The target is a DUF4304 domain-containing protein from Sphingomonas sp. LM7, or possibly one domain of it. The site spans helices, strands and loops, with tryptophans set among many lysines and arginines.

Target sequence: MESKFKQVLAATSTTLKAAGFTKRGTSFRRKYDDNIAIIDFQKSTDNSAQALKFTINLGVISSKLLSRWDPEKLPSKQTVWEAPLRERIGTLAYGEDRWWTVTSNEPVSAIENEVTNLIETCAVPFLDQHQSDNALIAMWKRGNSPGLTEGQRVRNLSLLEGAN

Starting minibinder: QFPQFSPEQVKYFSKLSKEQHEAILKILSTIIDILDEIVDENEDEDGEEDNPEIDAIADILEPIRQFYAAFLRLYLDLFL

The two are predicted to dock like this:
């Protein structure tokens, strides 16, 4: 099953490298004007010898917001978990969370095709639209804040507008 | 859902100081960086060859990533 999961990553990698992403572990990152777009493959911890489950997280890191962390005390990992914009690909594409199950006795091609299609038609365009500070500001001004509480949205918006 | 702590875990970990939270996050991030590098050094594989030692590392790494994510979320909620 791990090899089938690696095949999904490999199939996705061709598309994402063409879109300017680089792979590290199970995450793909693209830098633009110091901001970072992230596509992260998250494996479930409830996997078995017969089944591996995974989902896909999307994120945008604002370098200006990240720089407010004291790098001497809390090193920046630049992972999806540091991203003030976070979204699940299933929520984006289908309006509900989506997990894929890879099994040892089934081909992975249907999963590869669905995931590659979602990356091309949903994930990359979403990240293209939101990777800039101005796009984050505009989204948060409208009250749209995937991955944040309202308090976090207000604080991040204030901080990012103040730095611009 | 995104990785997060249960209410009991939040109660337990909220007793730690800001400095203790930061130290734990730094340790976890260092462990993750080391293990990611080991896995990434086998990146030239197209996912077609099994390497049970690397697969075992990848299996260990995923719970550590999710613990880091939950701990980071708690840190941001408490101190940001």
């Amino acid at each position: 099953m791990e090899s089938k999961f690696k095949q999904v990553l490999a199939a996705t990698s061709t598309t994402l490298k063409a879109a300017g992403f680089t792979k590290r572990g199970t995450s793909f990152r693209r830098k633009y004007d110091d901001n970072i777009a992230i596509i992260d493959f998250q494996k479930s911890t409830d996997n078995s010898a017969q089944a591996l489950k995974f989902t896909i997280n999307l994120g945008v890191i604002s370098s200006k917001l990240l720089s407010r962390w004291d790098p001497e005390k809390l090193p920046s990992k630049q992972t999806v978990w540091e991203a003030p914009l976070r979204e699940r690909i299933g929520t984006l594409a289908y309006g509900e969370d989506r997990w894929w199950t890879v099994t040892s006795n089934e081909p992975v091609s249907a999963i590869e095709n669905e995931v590659t299609n979602l990356i091309e038609t949903c994930a990359v365009p979403f990240l293209d639209q939101h990777q800039s500070d101005n796009a984050l500001i505009a989204m948060w001004k409208r009250g749209n804040s995937p991955g944040l509480t309202e308090g976090q949205r207000v604080r991040n918006l204030s901080l990012l507008e103040g730095a611009n | 859902q995104f990785p997060q702590f249960s209410p009991e875990q939040v109660k337990y970990f909220s007793k730690l100081s800001k400095e203790q939270h930061e130290a734990i996050l730094k340790i976890l991030s260092t462990i993750i960086d080391i293990l990611d590098e080991i896995v990434d050094e086998n990146e030239d594989e197209d996912g077609e060859e099994d390497n049970p030692e690397i697969d075992a590392i990848a299996d260990i790494l995923e719970p550590i990533r999710q613990f880091y994510a939950a701990f980071l979320r708690l840190y941001l909620d408490l101190f940001l």

All structures and binding changes here are computed from predicted interfaces, and none is measured. Initially, the binder's second helix runs along target residues 73 to 77, while its third helix and N-terminal loop meet target Trp81. Each trial alters the best design so far, the parent.

The first trial is p.Ser29His, in the second helix, where the serine rests against target Lys77. Predicted binding after the swap is about unchanged. The histidine keeps that contact, reaches target Pro75 and hydrogen-bonds to the Lys77 backbone, but binder Asp33 loses its salt bridge to that lysine, so gains and losses may cancel. The parent stays.

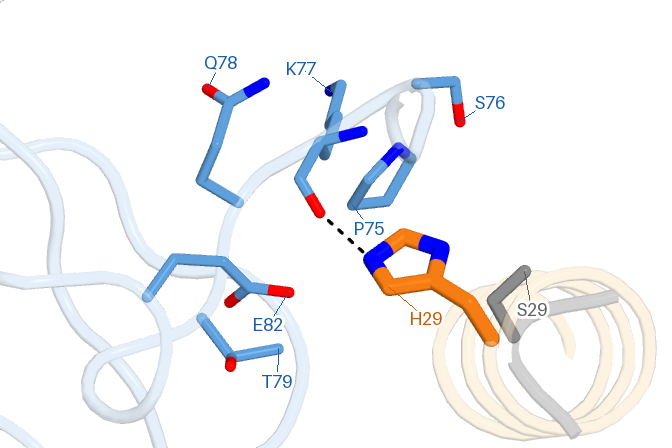
p.Ser29His near target Pro75 and Lys77, with the old side chain gray, the new one orange and target residues blue. These views use one predicted model apiece and draw its polar contacts as dashes; the description keeps to bonds found in a majority of the models.

Next, p.Lys26Ala and p.Leu80Gln come together. Lys26, in the second helix, lies against target Pro75, and the C-terminal Leu80 grazes target Arg155. The modelled interaction keeps roughly the parent's strength. The pose shifts, with Gln80 settling against Arg155 and Ala26 only skimming the target. This looks like an even trade, and neither swap is kept.

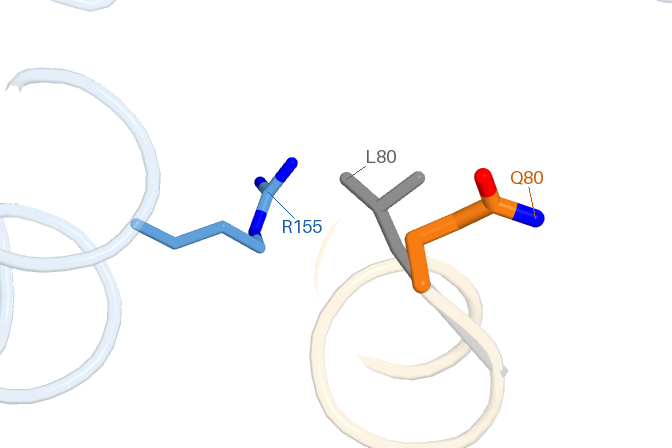
p.Leu80Gln beside target Arg155, with the old binder laid onto the new pose.

With p.Ser29Asp, the serine against target Lys77 becomes an acid. The binder is expected to grip more loosely than the parent. No reliable pose emerges, so contacts cannot explain why, but a nearby lysine is evidently no guarantee that an acid will help. The serine stays.

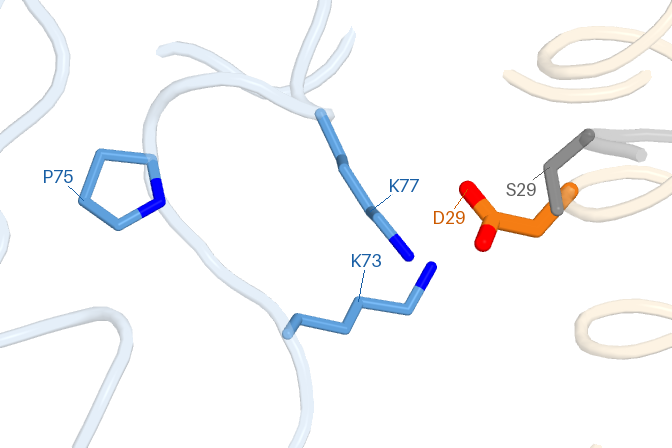
p.Ser29Asp with target Lys73, Pro75 and Lys77.

In the third helix, p.Asp59Arg reverses a charge lying close to the like-charged target Glu2. The model finds the binder about as sticky as before. The arginine makes no lasting target contact, so it removes a possible repulsion without forming a salt bridge. It is not adopted.

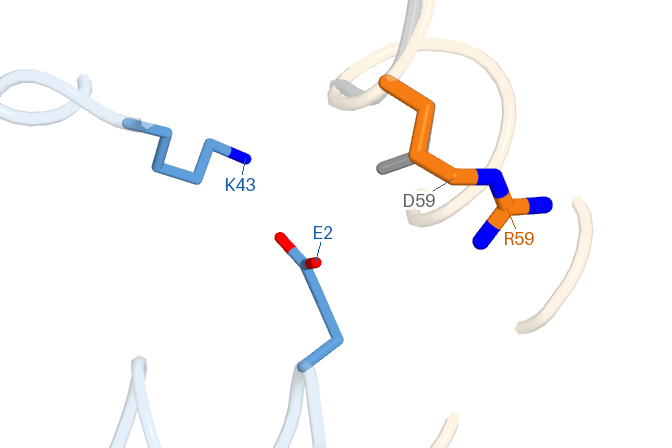
p.Asp59Arg with target Glu2 and Lys43.

A turn earlier, p.Asp55Asn neutralizes an aspartate that touches target Glu2 and forms a salt bridge with target Lys6. Predicted binding stays level. The asparagine still touches Glu2, and giving up both a repulsion and an attraction plausibly nets out. The parent is retained.

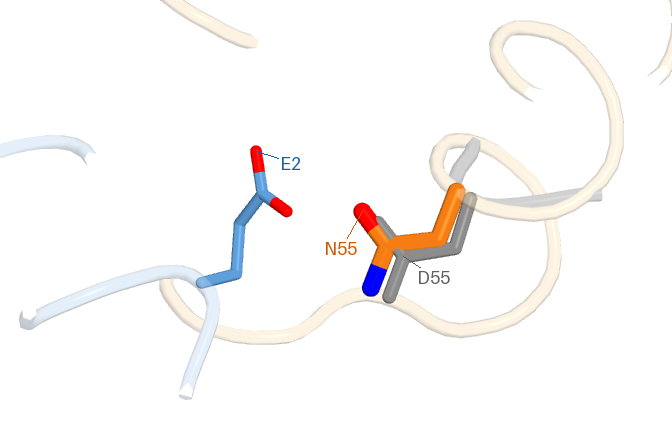
p.Asp55Asn beside target Glu2, with the old binder laid onto the new pose.

The following trial combines p.Ser29Asp, at the target Lys77 contact, with p.Ala58Gly, where a third-helix alanine brushes target Glu2 and Lys43. Computed binding is reduced, with no trustworthy pose. Glycine can destabilize a helix, but the aspartate was unfavorable alone, so there is no need to blame Gly58. Both are dropped.

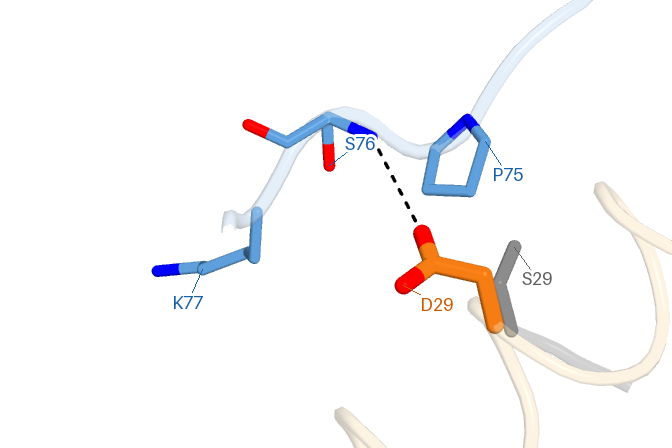
p.Ser29Asp with target Pro75, Ser76 and Lys77.

Then comes p.Arg73Phe, at a third-helix arginine with no persistent target contact. The predicted interaction gains strength over the parent. The phenylalanine nestles against target Trp69, Glu82 and Arg86, probably burying its ring against the indole and the long polar side chains. Removing a positive charge near Arg86 may also help. The pose shifts, rearranging contacts elsewhere, and this design becomes the parent.

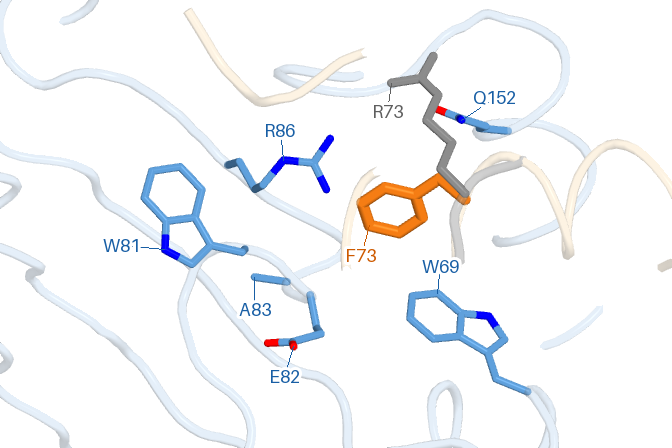
p.Arg73Phe among target Trp69, Glu82 and Arg86, with the old binder laid onto the new pose.

On this parent, p.Ser29Tyr and p.Asp33Phe put aromatics into the second helix. Ser29 now touches target Pro75, while Asp33 lies against Pro75 and Ser76, hydrogen-bonding to the latter's side chain and backbone. The modelled grip is looser than the parent's. In a shifted pose, Tyr29 reaches target Lys77 and Thr79, and Phe33 meets target Arg24. Losing the Ser76 bonds may matter, though the swaps cannot be separated. Neither is kept.

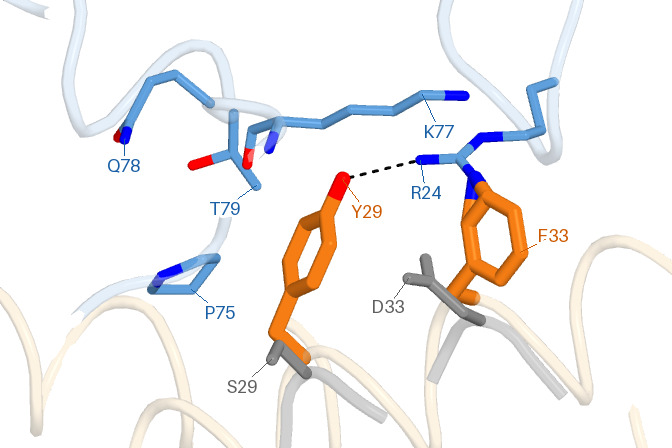
p.Ser29Tyr and p.Asp33Phe near target Arg24, Lys77 and Thr79, with the old binder laid onto the new pose.

The swap p.Glu62Asp shortens a third-helix acid that sits near target Asp40 and both contacts and hydrogen-bonds to target Trp81. The binder is predicted to be no more or less sticky. Aspartate keeps the hydrogen bond and sheds both the packing and the like-charge approach, perhaps a balanced exchange. Glu62 stays.

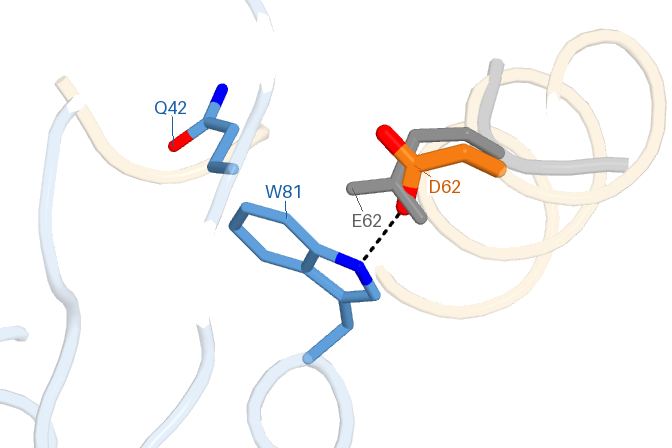
p.Glu62Asp with target Gln42 and Trp81.

In the same helix, p.Asp59Asn is paired with p.Arg65Ile. Asp59 now forms a salt bridge with target Lys43, and Arg65 leans on target Thr79, near the like-charged target Arg24. Predicted binding falls steeply, and the model cannot place the binder with confidence. Either loss could be responsible, since the earlier tolerated swap at 59 predates that salt bridge. Both are discarded.

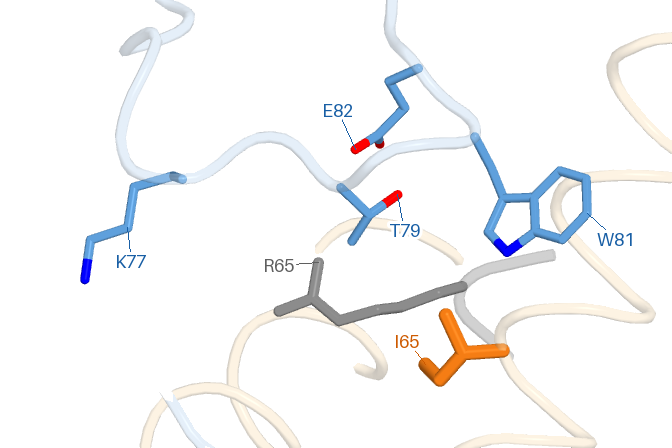
p.Arg65Ile with target Lys77, Thr79, Trp81 and Glu82.

In the acidic loop between the second and third helices, p.Glu48Leu replaces a residue that only grazes target Lys6. Computed binding is essentially unchanged. Leucine lies against target Lys6, Gln7 and Ala10, but binder Asp40 loses a salt bridge to target Lys77, possibly offsetting the extra packing. The parent stands.

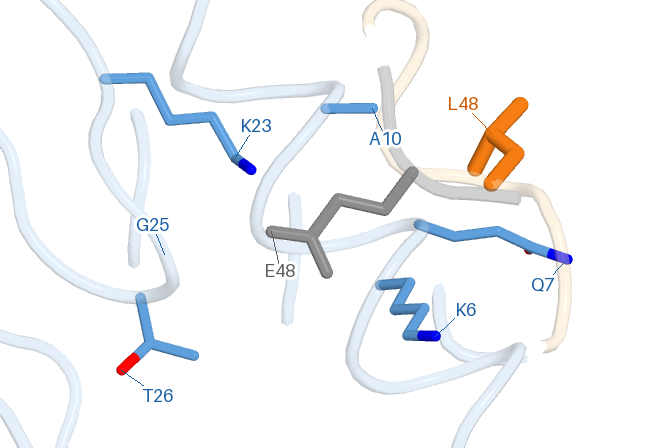
p.Glu48Leu beside target Lys6, Gln7 and Ala10.

With p.Asp33Ser, the aspartate that touches target Pro75 and bonds to target Ser76 changes alone. The modelled interaction loses strength against the parent. Serine holds the backbone hydrogen bond but gives up the packing and the bond to the Ser76 side chain, suggesting that the carboxylate's reach matters. Asp33 remains.

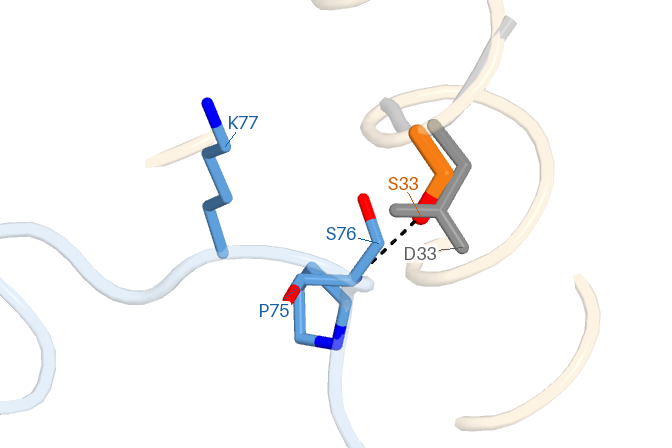
p.Asp33Ser with target Pro75, Ser76 and Lys77.

Next are p.Ser29Phe and p.Tyr68Met. Both old residues touch target Pro75, and Tyr68, in the third helix, also contacts target Glu82 and hydrogen-bonds to the target Lys73 backbone. The expected grip is much looser. Phe29 meets target Leu74 and Pro75, while Met68 merely skims Glu82. The lost backbone bond is a plausible cause, as is the added bulk at 29, and the pair is set aside.

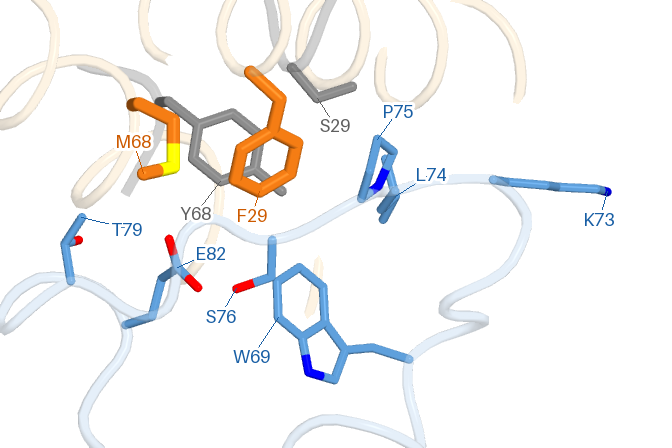
p.Ser29Phe and p.Tyr68Met around target Lys73, Leu74, Pro75 and Glu82.

Another trial joins p.Lys15Gly, at a first-helix position with no regular target contact, to p.Glu45Asp, at a loop acid brushing target Lys17 and Lys23. The pair renders the binder less sticky in the prediction. Asp45 still brushes Lys23 and Gly15 stays clear of the target, so the local contacts explain little. Glycine may loosen its helix, but that is conjecture. Neither is retained.

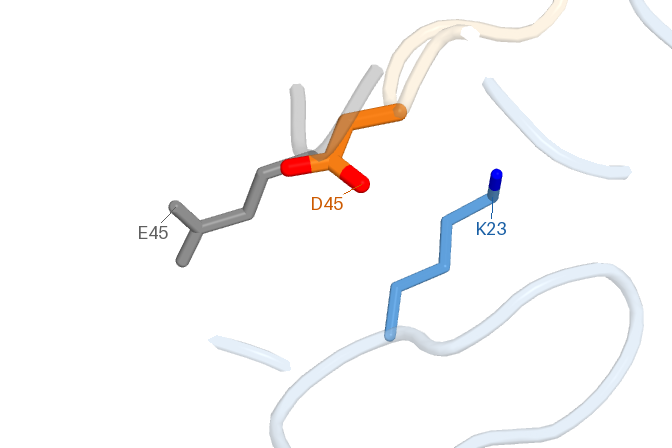
p.Glu45Asp beside target Lys23.

Now p.Glu22Asp accompanies p.Tyr68Arg. Glu22, in the second helix, touches target Lys73 and lies near the acidic target Asp70; Tyr68 bonds to the Lys73 backbone and contacts target Pro75 and Glu82. Predicted binding rises sharply. Asp22 forms a salt bridge with Lys73 and avoids Asp70, while Arg68 preserves the backbone bond and the Pro75 contact. Binder Gln4 also gains hydrogen bonds to target Gln152 and the Gly147 backbone. Better charge pairing may contribute, but neither swap can be credited alone. Both enter the new parent.

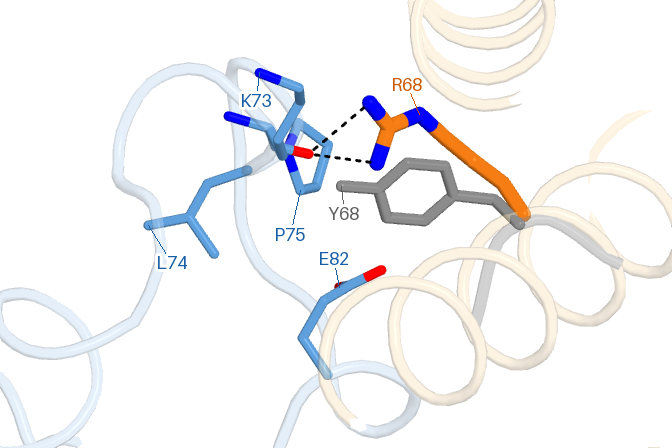
p.Tyr68Arg with target Lys73, Leu74, Pro75 and Glu82.

Back in the acidic loop, p.Gly47Asp replaces a glycine in glancing contact with target Lys23. Modelled binding is about the same. The aspartate finds no stable partner, presumably leaving its charge to the solvent, and is not carried forward.

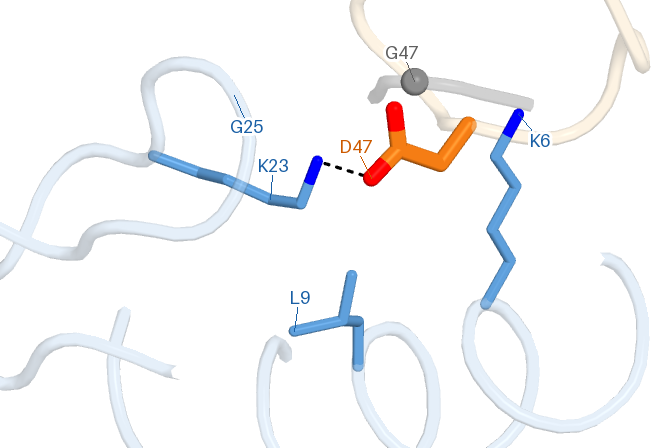
p.Gly47Asp with target Lys6, Leu9, Lys23 and Gly25.

The swap p.Leu72Val shortens a third-helix side chain resting on target Lys73. The computed interaction is weaker than the parent's. Valine touches target Trp69 instead, and far away, binder Phe2 and Gln4 lose contacts. A shorter, beta-branched residue may seat this helix less well, and Leu72 is kept.

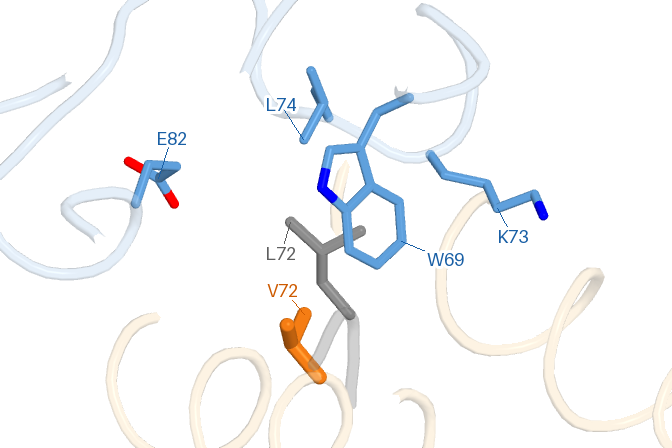
p.Leu72Val among target Trp69, Lys73, Leu74 and Glu82.

With p.Glu62Thr, the acid near target Asp40 that contacts and bonds to target Trp81 becomes neutral. The binder is expected to grip about as tightly as the parent. Threonine keeps the packing but loses the hydrogen bond and the like-charge approach, so, as with aspartate, partial contact with Trp81 seems sufficient. The parent stays.

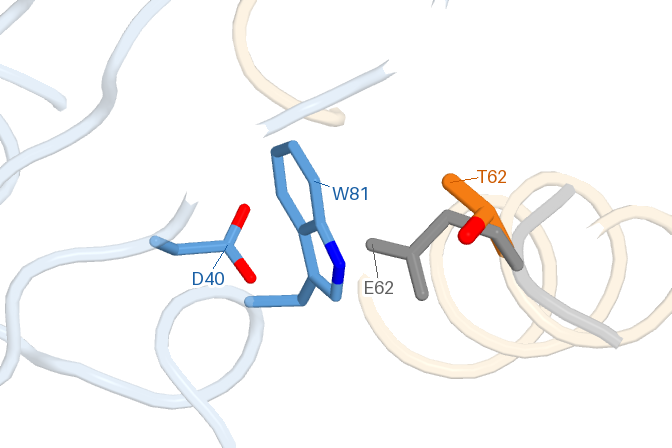
p.Glu62Thr with target Asp40 and Trp81.

The best design overall carries p.Glu22Asp, p.Tyr68Arg and p.Arg73Phe. It has a confidently modelled interface and is predicted to bind far better than the starting design.

Final sequence: QFPQFSPEQVKYFSKLSKEQHDAILKILSTIIDILDEIVDENEDEDGEEDNPEIDAIADILEPIRQFRAAFLFLYLDLFL

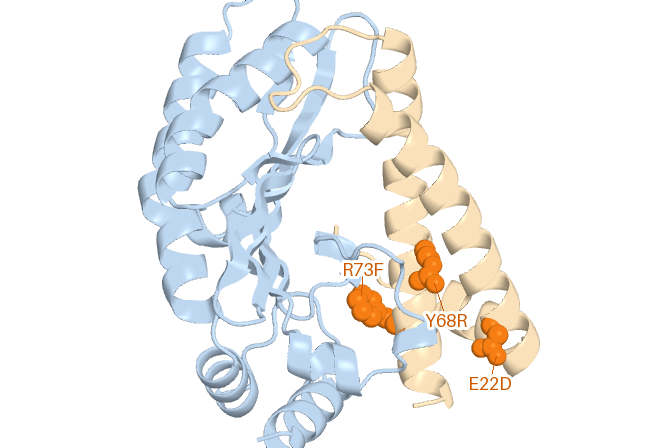
The final complex, with the target pale blue, the binder pale orange and the side chains that differ from the start as orange spheres.

For this target, the predictions favor an aromatic at binder position 73, against target Trp69, Glu82 and Arg86, the only gain traced to a single swap. Around target Lys73, they favor a short acid at binder 22 together with a long hydrogen-bond donor at 68 that reaches the backbone, and leucine over valine at 72. Aspartate is preferred at binder 33, bonding to target Ser76.

Binder Phe2, Pro3, Arg65, Gln66 and Ala69 cover target Trp81, while binder Asp36, Asp40, Asp46, Asp50, Asp55, Asp59 and Asp77 pair with target lysines and arginines, though most of these were never tested singly. Binder positions 47, 48, 55 and 62 tolerate the swaps tried, without predicted gain. The predictions argue against aspartate at binder 29 and, less firmly because the swaps came in pairs, against phenylalanine or tyrosine there, methionine at 68, glycine at 15, and giving up Asp59 and Arg65 together.